# Shaping a minibinder against a Ner DNA-binding domain

The target is a Ner winged helix-turn-helix DNA-binding domain-containing protein from Eubacteriales, possibly just one domain of it.

Target sequence: MGKSDSTGKGMKPEEIRAAMYLNRVKLKDIANDAGVSIGRIHQVIYKIGRNKGYRIRPYIAKAIGKTVEEVWPDETNKESGEACQRACL

Our starting binder, a 67-residue minibinder: SFEELFEEFKRRGEEEMKESGDAEESFEMVVAYFLYNLRQNGFSDEEVRRQRRAAARWYFRKLRKLN

Computed backbone of the complex, before any changes:
């Protein structure tokens, strides 16, 4: 049963947008809930820029009925993903 | 099958065209689901890109005819 959802590889931007469609949630809805701009939500989904948006990720995940770990599982312990961002590179 | 996926996209697309708002955002929402399903059915990256372009052509031609 878990062939299509193997190993928790997370969700690509297009998969997040597909899940948003299924849940009838638009960028503006998530932005309003998180208290940020629509562009900010877009940047986090498409991984644009250097800011990963760790504070915002929970709002996106909640909107599509997933956990942050299901959407962005990071190969390292993601509770401190910023540390991996700097320390690992 | 591809035909079933594309017919579903067209049906959902026509539904999205009824929504007021940004036509590009409406297309992006509905096409994302279609492309996701193509990938789940084993379509290659190249085929997905090709089908995205075809979906866009269909969607905006249909939208234009509704004017």
């Amino acid at each position: 049963m878990g062939k299509s959802d193997s190993t928790g590889k997370g969700m690509k931007p297009e998969e997040i947008r597909a899940a948003m469609y299924l849940n009838r949630v638009k960028l503006k809805d998530i932005a309003n809930d998180a208290g940020v701009s629509i562009g900010r939500i877009h940047q986090v989904i498409y991984k644009i820029g250097r800011n990963k948006g760790y504070r915002i990720r929970p709002y996106i995940a909640k909107a599509i009925g997933k956990t942050v770990e299901e959407v962005w599982p990071d190969e390292t312990n993601k509770e401190s993903g910023e540390a991996c961002q700097r320390a690992c590179l | 099958s591809f035909e079933e996926l594309f017919e579903e996209f067209k049906r959902r697309g026509e539904e999205e065209m009824k929504e007021s708002g940004d036509a590009e955002e409406s297309f992006e929402m509905v096409v994302a689901y279609f492309l996701y399903n193509l990938r789940q059915n084993g379509f290659s990256d190249e085929e997905v890109r090709r089908q995205r372009r075809a979906a866009a052509r269909w969607y905006f031609r249909k939208l234009r005819k509704l004017n």

The target's site combines helical residues E14, E15, R17, A18, M20, Y21, L22 and L27 with loop residues R24, V25 and K26. Every structure and binding effect here is a computed estimate that only experiment could confirm.

Each design makes swaps in the template, the best binder so far, and is judged against it. Residues belong to the binder unless assigned to the target.

## E to L at position 16, Y to W at position 33

E16, in the first helix, rests against target Y21. Y33, in the second, meets target Y21 and L22. Do these swaps undermine what the template does well?

Yes, predicted binding falls, and the design has no reliable placement on the target. Tryptophan may be too broad here, or leucine may lack a useful charge.

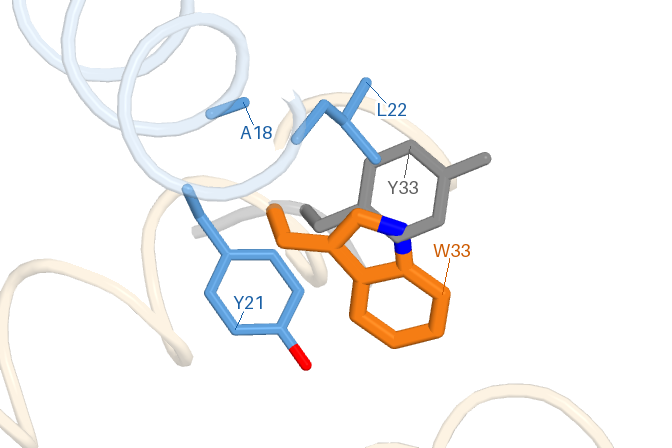
Y to W at position 33 near target A18, Y21 and L22, with the old side chain gray, the new one orange and the target blue. Here and below, any dashes link polar atoms that lie close in one sampled model; some don't hold up in repeat predictions, and the text doesn't count them.

## E to I at position 25, Y to F at position 33

E25, in the second helix, forms a salt bridge with target R17 and touches target L27. Y33 lies against target Y21 and L22. Can anyone say whether we keep, gain or lose binding?

We are expected to lose some, and no dependable pose emerges. Isoleucine cannot pair with arginine and phenylalanine lacks the hydroxyl, so either could matter.

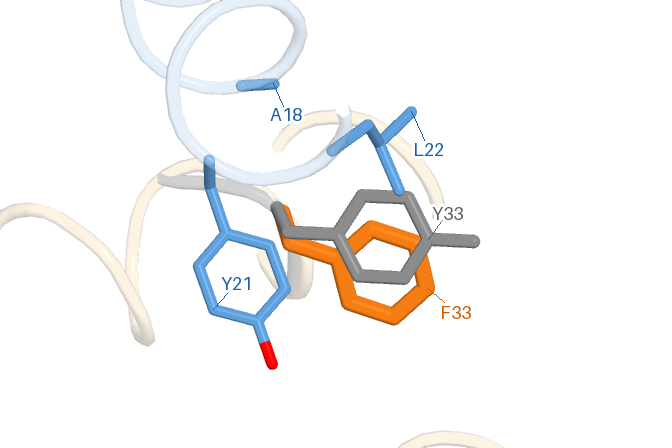
Y to F at position 33, overlaid on the template's pose, near target A18, Y21 and L22.

## E to D at position 16, R to E at position 39

E16 touches target Y21, while R39, in the second helix, makes a salt bridge with target E14. Should we expect a boost?

No, expect a decline, with the binder's placement uncertain. Glutamate at 39 would plausibly repel target E14, and aspartate shortens the reach from 16.

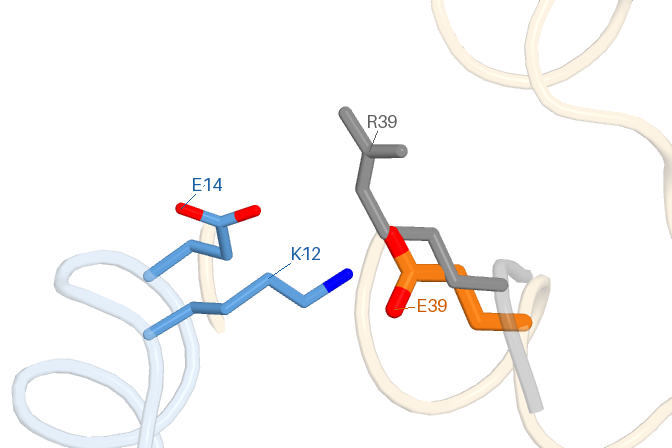
R to E at position 39 near target K12 and E14.

## A to V at position 32, R to Q at position 39

A32 sits against target R17 and A18, and R39 pairs with target E14. Should we prioritize this design?

No, computed binding drops and the complex is poorly defined. Branched valine may crowd the target helix, while neutral glutamine gives up the salt bridge.

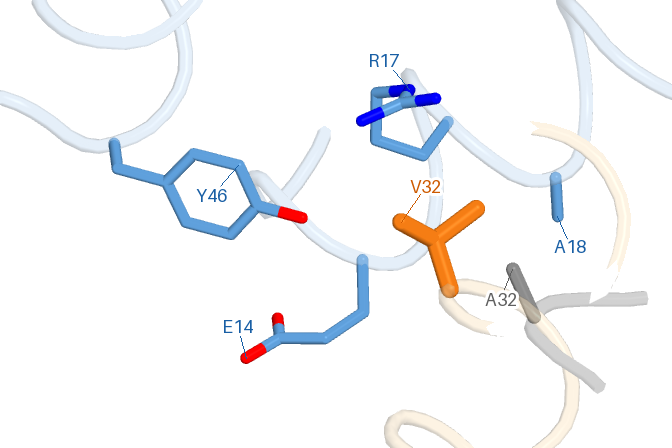
A to V at position 32 near target E14, R17, A18 and Y46.

## A to K at position 32, R to Q at position 39

Now lysine replaces the alanine facing target R17 and A18, and glutamine again replaces the partner of target E14. How does affinity change?

The prediction lowers it and offers no trustworthy pose. Lysine would bring bulk and positive charge beside target R17, though the shared glutamine could explain both this loss and the previous one.

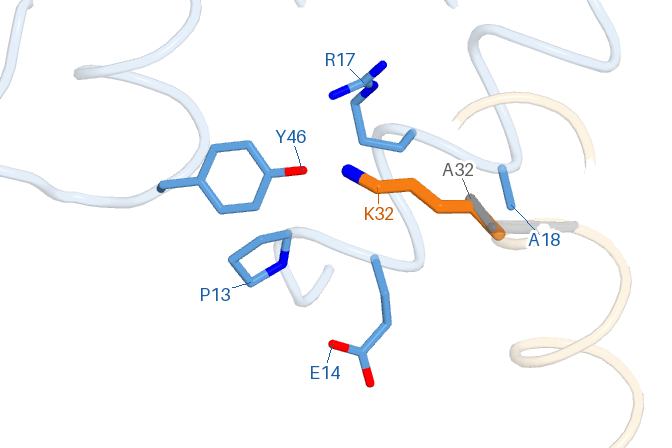
A to K at position 32, overlaid on the template's pose, near target E14, R17 and A18.

## E to W at position 25, R to T at position 39

E25 pairs with target R17, and R39 with target E14. Would tryptophan and threonine make the binder worse or better?

Worse, by prediction, with no settled docking. Neither can form a salt bridge, and the added ring apparently fails to compensate.

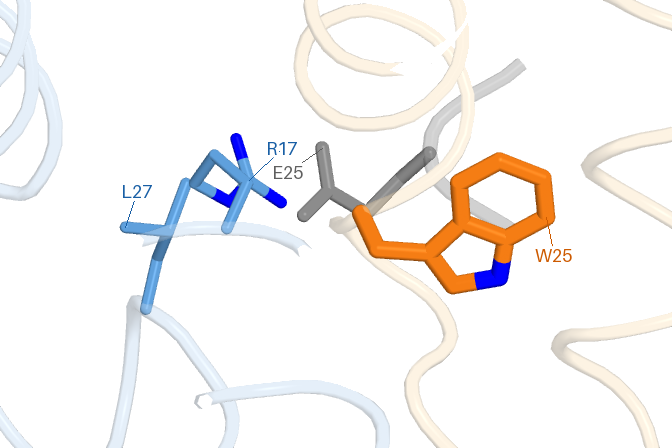
E to W at position 25 near target R17 and L27.

## M to W at position 29, R to K at position 39

M29 nestles against target M20, Y21 and K26, and R39 reaches target E14. Do these swaps weaken the template's hold?

Yes, the modelled hold weakens and the pose is uncertain. Lysine preserves the charge, so suspicion falls on tryptophan's bulk, although arginine's reach may also count.

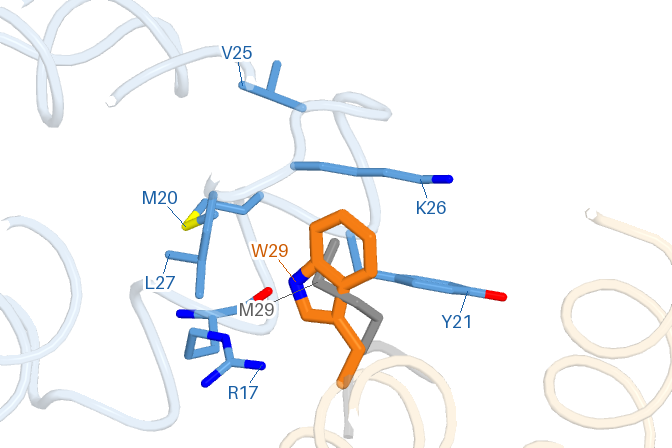
M to W at position 29 near target R17, M20, Y21 and K26.

## E to N at position 25, A to Q at position 32

E25 and A32 both contact target R17, also touching target L27 and A18 respectively. Is binding kept, gained or lost?

A loss is expected, and no convincing complex forms. Asparagine removes the charge, while glutamine may need more room than alanine occupies.

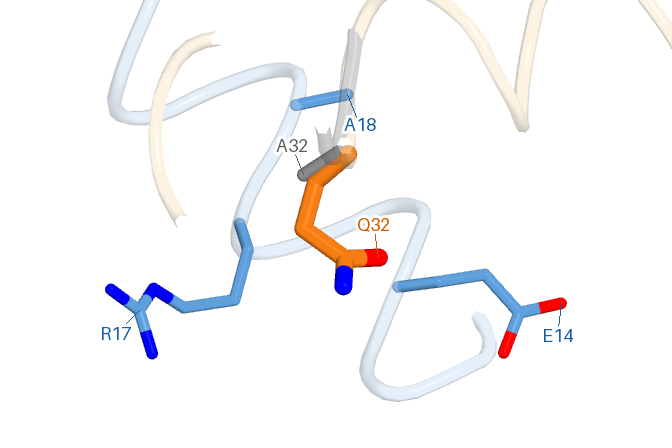
A to Q at position 32, overlaid on the template's pose, near target E14, R17 and A18.

## E to D at position 25, Y to E at position 36

E25 bridges to target R17, and Y36 leans on target E15 and A18. Should we expect these acids to boost binding?

No, a decline is predicted, without a reliable pose. Glutamate at 36 would face an acidic patch, and aspartate at 25 may be too short for an ideal fit.

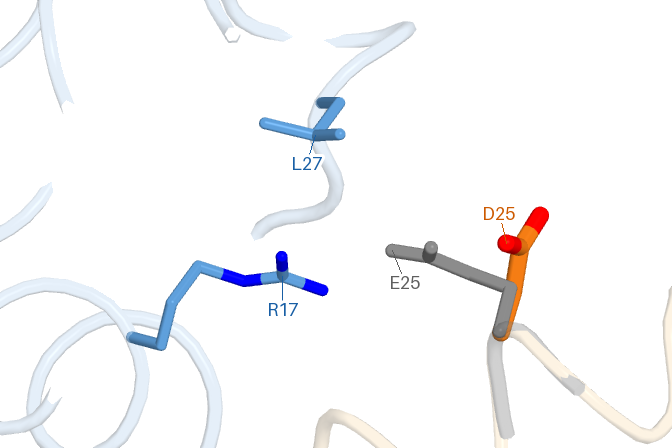
E to D at position 25, overlaid on the template's pose, near target R17 and L27.

## R to F at position 12, A to Y at position 32

R12, in the first helix, touches and hydrogen-bonds to target Y21, but lies near the like-charged target R24. A32 faces target R17 and A18. Is this design worth making first?

No, predicted binding falls and the placement is doubtful. Any relief from repulsion seems outweighed by the lost hydrogen bond, crowding at 32, or both.

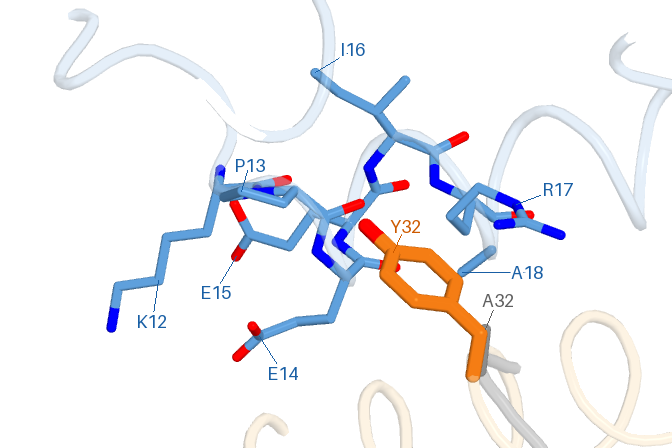
A to Y at position 32, overlaid on the template's pose, near target E14, R17 and A18.

## Y to L at position 33, R to N at position 39

Y33 covers target Y21 and L22, and R39 pairs with target E14. What happens to affinity?

The computed affinity goes down, with no clear docking. Leucine offers less surface and asparagine no charge, so either may contribute.

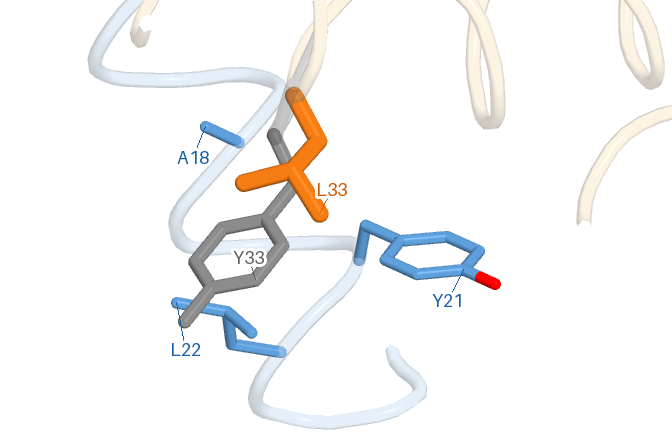
Y to L at position 33 near target A18, Y21 and L22.

## M to N at position 29, V to L at position 30

M29 contacts target M20, Y21 and K26, while V30 touches target Y21. Would this binder be worse or better?

Far better, by prediction, and it becomes the template. N29 stays against target M20 and Y21 and adds hydrogen bonds to target R17 and the backbone of target V25. L30 keeps the contact with target Y21. The amide probably satisfies polar groups that methionine could not, but leucine may share the credit.

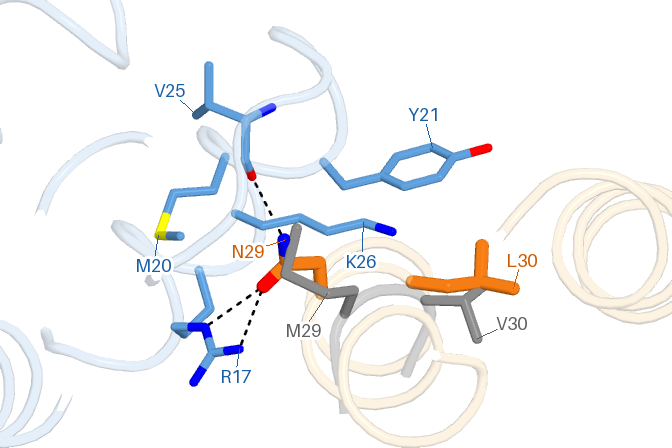
M to N at position 29 and V to L at position 30 near target R17, M20, Y21, V25 and K26.

## A to G at position 32, Y to V at position 36

A32 has been the contact for target R17 and A18, and in this template Y36 only grazes target A18. Does shrinking both undermine the interface?

No, predicted binding improves, and both swaps are carried forward. G32 merely brushes target E14, R17 and A18, while V36 settles against target E14, E15 and A18. Smaller residues may let the helices fit together more closely.

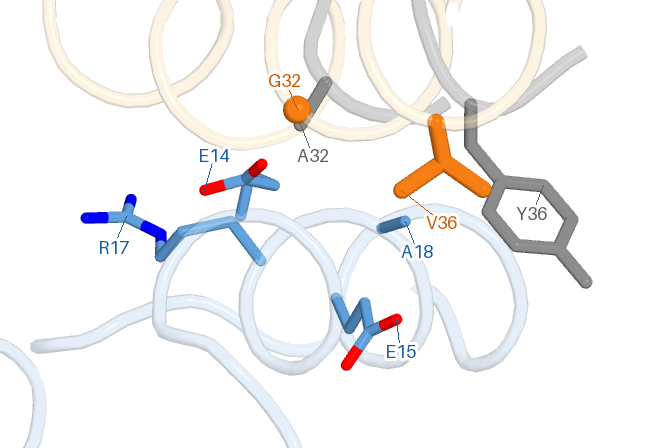
A to G at position 32 and Y to V at position 36 near target E14, E15, R17 and A18.

## E to D at position 25, L to T at position 30

E25 pairs with target R17, touches target K26 and L27, and hydrogen-bonds to the latter's backbone. L30 meets target Y21. Do we keep, gain or lose binding?

A large loss is predicted. D25 retains the salt bridge and adds a backbone hydrogen bond with target R17, but loses target K26 and the bond to target L27. T30 makes no lasting contact. New links, from E16 to target K26 and E28 to target Y46, apparently cannot offset the shorter side chains.

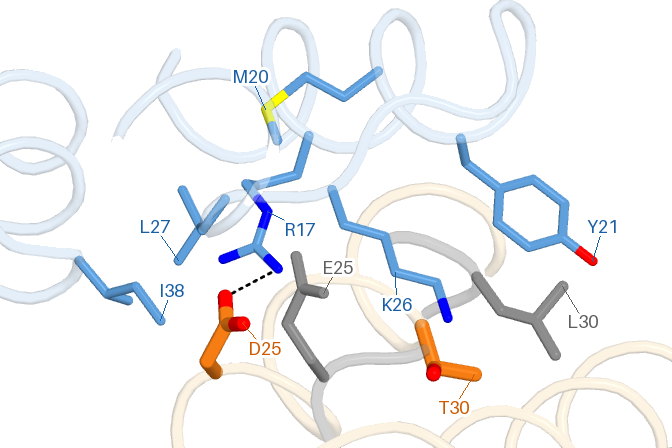
E to D at position 25 and L to T at position 30 near target R17, Y21, K26 and L27.

## E to G at position 28, N to Q at position 29

E28 lies against target R17. N29 hydrogen-bonds to that arginine and the backbone of target V25. Is a boost likely?

No, expect a steep decline. G28 hardly reaches target R17, and Q29 keeps the backbone bond but only touches the arginine. E16 gains a salt bridge with target K26, and E25 a backbone hydrogen bond with target R17. Even so, the longer amide may fit poorly, and glycine may loosen the helix.

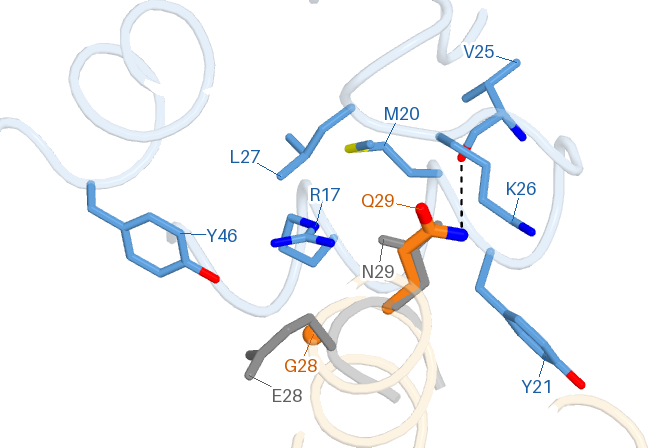
E to G at position 28 and N to Q at position 29 near target R17, M20, Y21 and V25.

## E to D at position 8, V to A at position 31

Neither E8, in the first helix, nor V31, in the second, touches the target consistently. Should we prioritize this design?

Yes, computed binding rises, making it the new template. D8 and A31 make no lasting target contact either, so the contacts do not explain the gain.

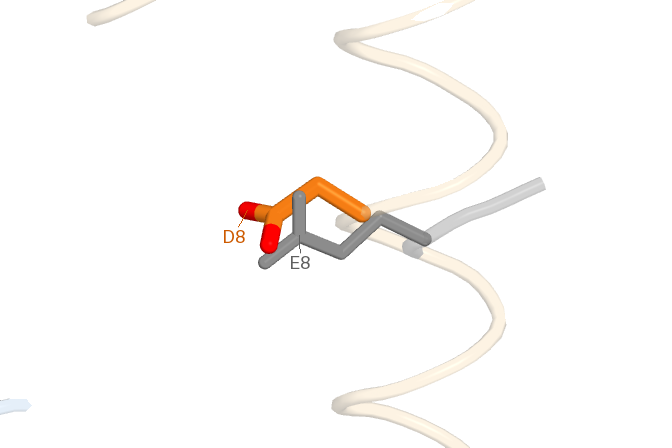
E to D at position 8, with no target residue close enough to draw.

## E to K at position 25, Y to F at position 33

E25 pairs with target R17 beside target K26 and L27. Y33 spans target A18, Y21 and L22. How does affinity respond?

Predicted affinity falls sharply, and no credible pose remains. Lysine probably repels its basic neighbours, while the missing hydroxyl's role stays unresolved.

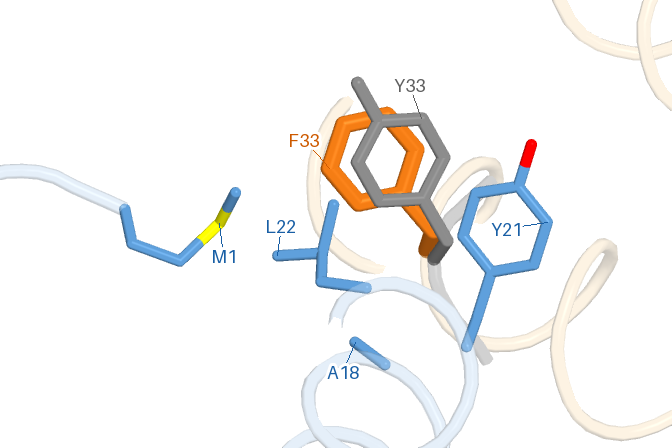
Y to F at position 33, overlaid on the template's pose, near target A18, Y21 and L22.

## R to L at position 12, N to F at position 29

R12 hydrogen-bonds to target Y21, and N29 to target R17 and the backbone of target V25. Would hydrophobic replacements be worse or better?

Far worse, the prediction says, with no dependable placement. Neither side chain can make those bonds, and phenylalanine may also crowd the site.

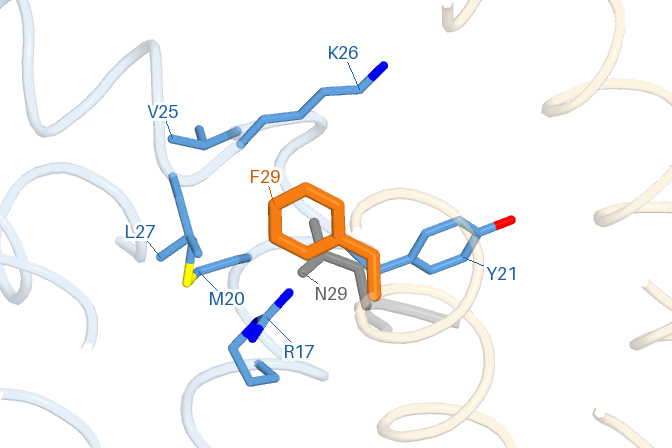
N to F at position 29 near target R17, M20, Y21 and V25.

## What this target wants

The best design carries D8, N29, L30, A31, G32 and V36. It is predicted to bind far better than the start, with a confidently modelled interface.

Its sequence: SFEELFEDFKRRGEEEMKESGDAEESFENLAGYFLVNLRQNGFSDEEVRRQRRAAARWYFRKLRKLN

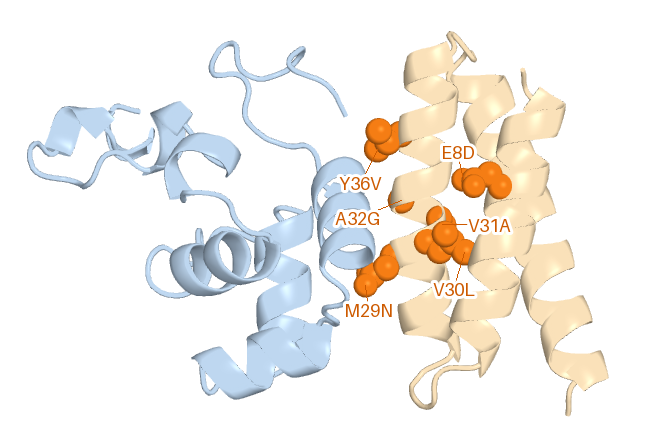
The final complex, with the target pale blue, the binder pale orange and side chains that differ from the start as orange spheres.

Since the swaps come in pairs, each preference is an inference. The predictions favor surrounding target Y21 with hydrogen-bonding R12, hydrophobic L30, aromatic Y33 and E16, which now also pairs with target R24. At 29 they favor a short amide that bonds to target R17 and the backbone of target V25.

They also favor complementary charges, with glutamate at 25 for target R17 and arginine at 39 for target E14. Between these, glycine at 32 and compact, hydrophobic valine at 36 suit the helix around target A18.

The predictions argue against enlarging 32, putting rings or a longer amide at 29, placing an acid at 36, shortening 25 or 30, and removing or reversing the charges at 25 and 39.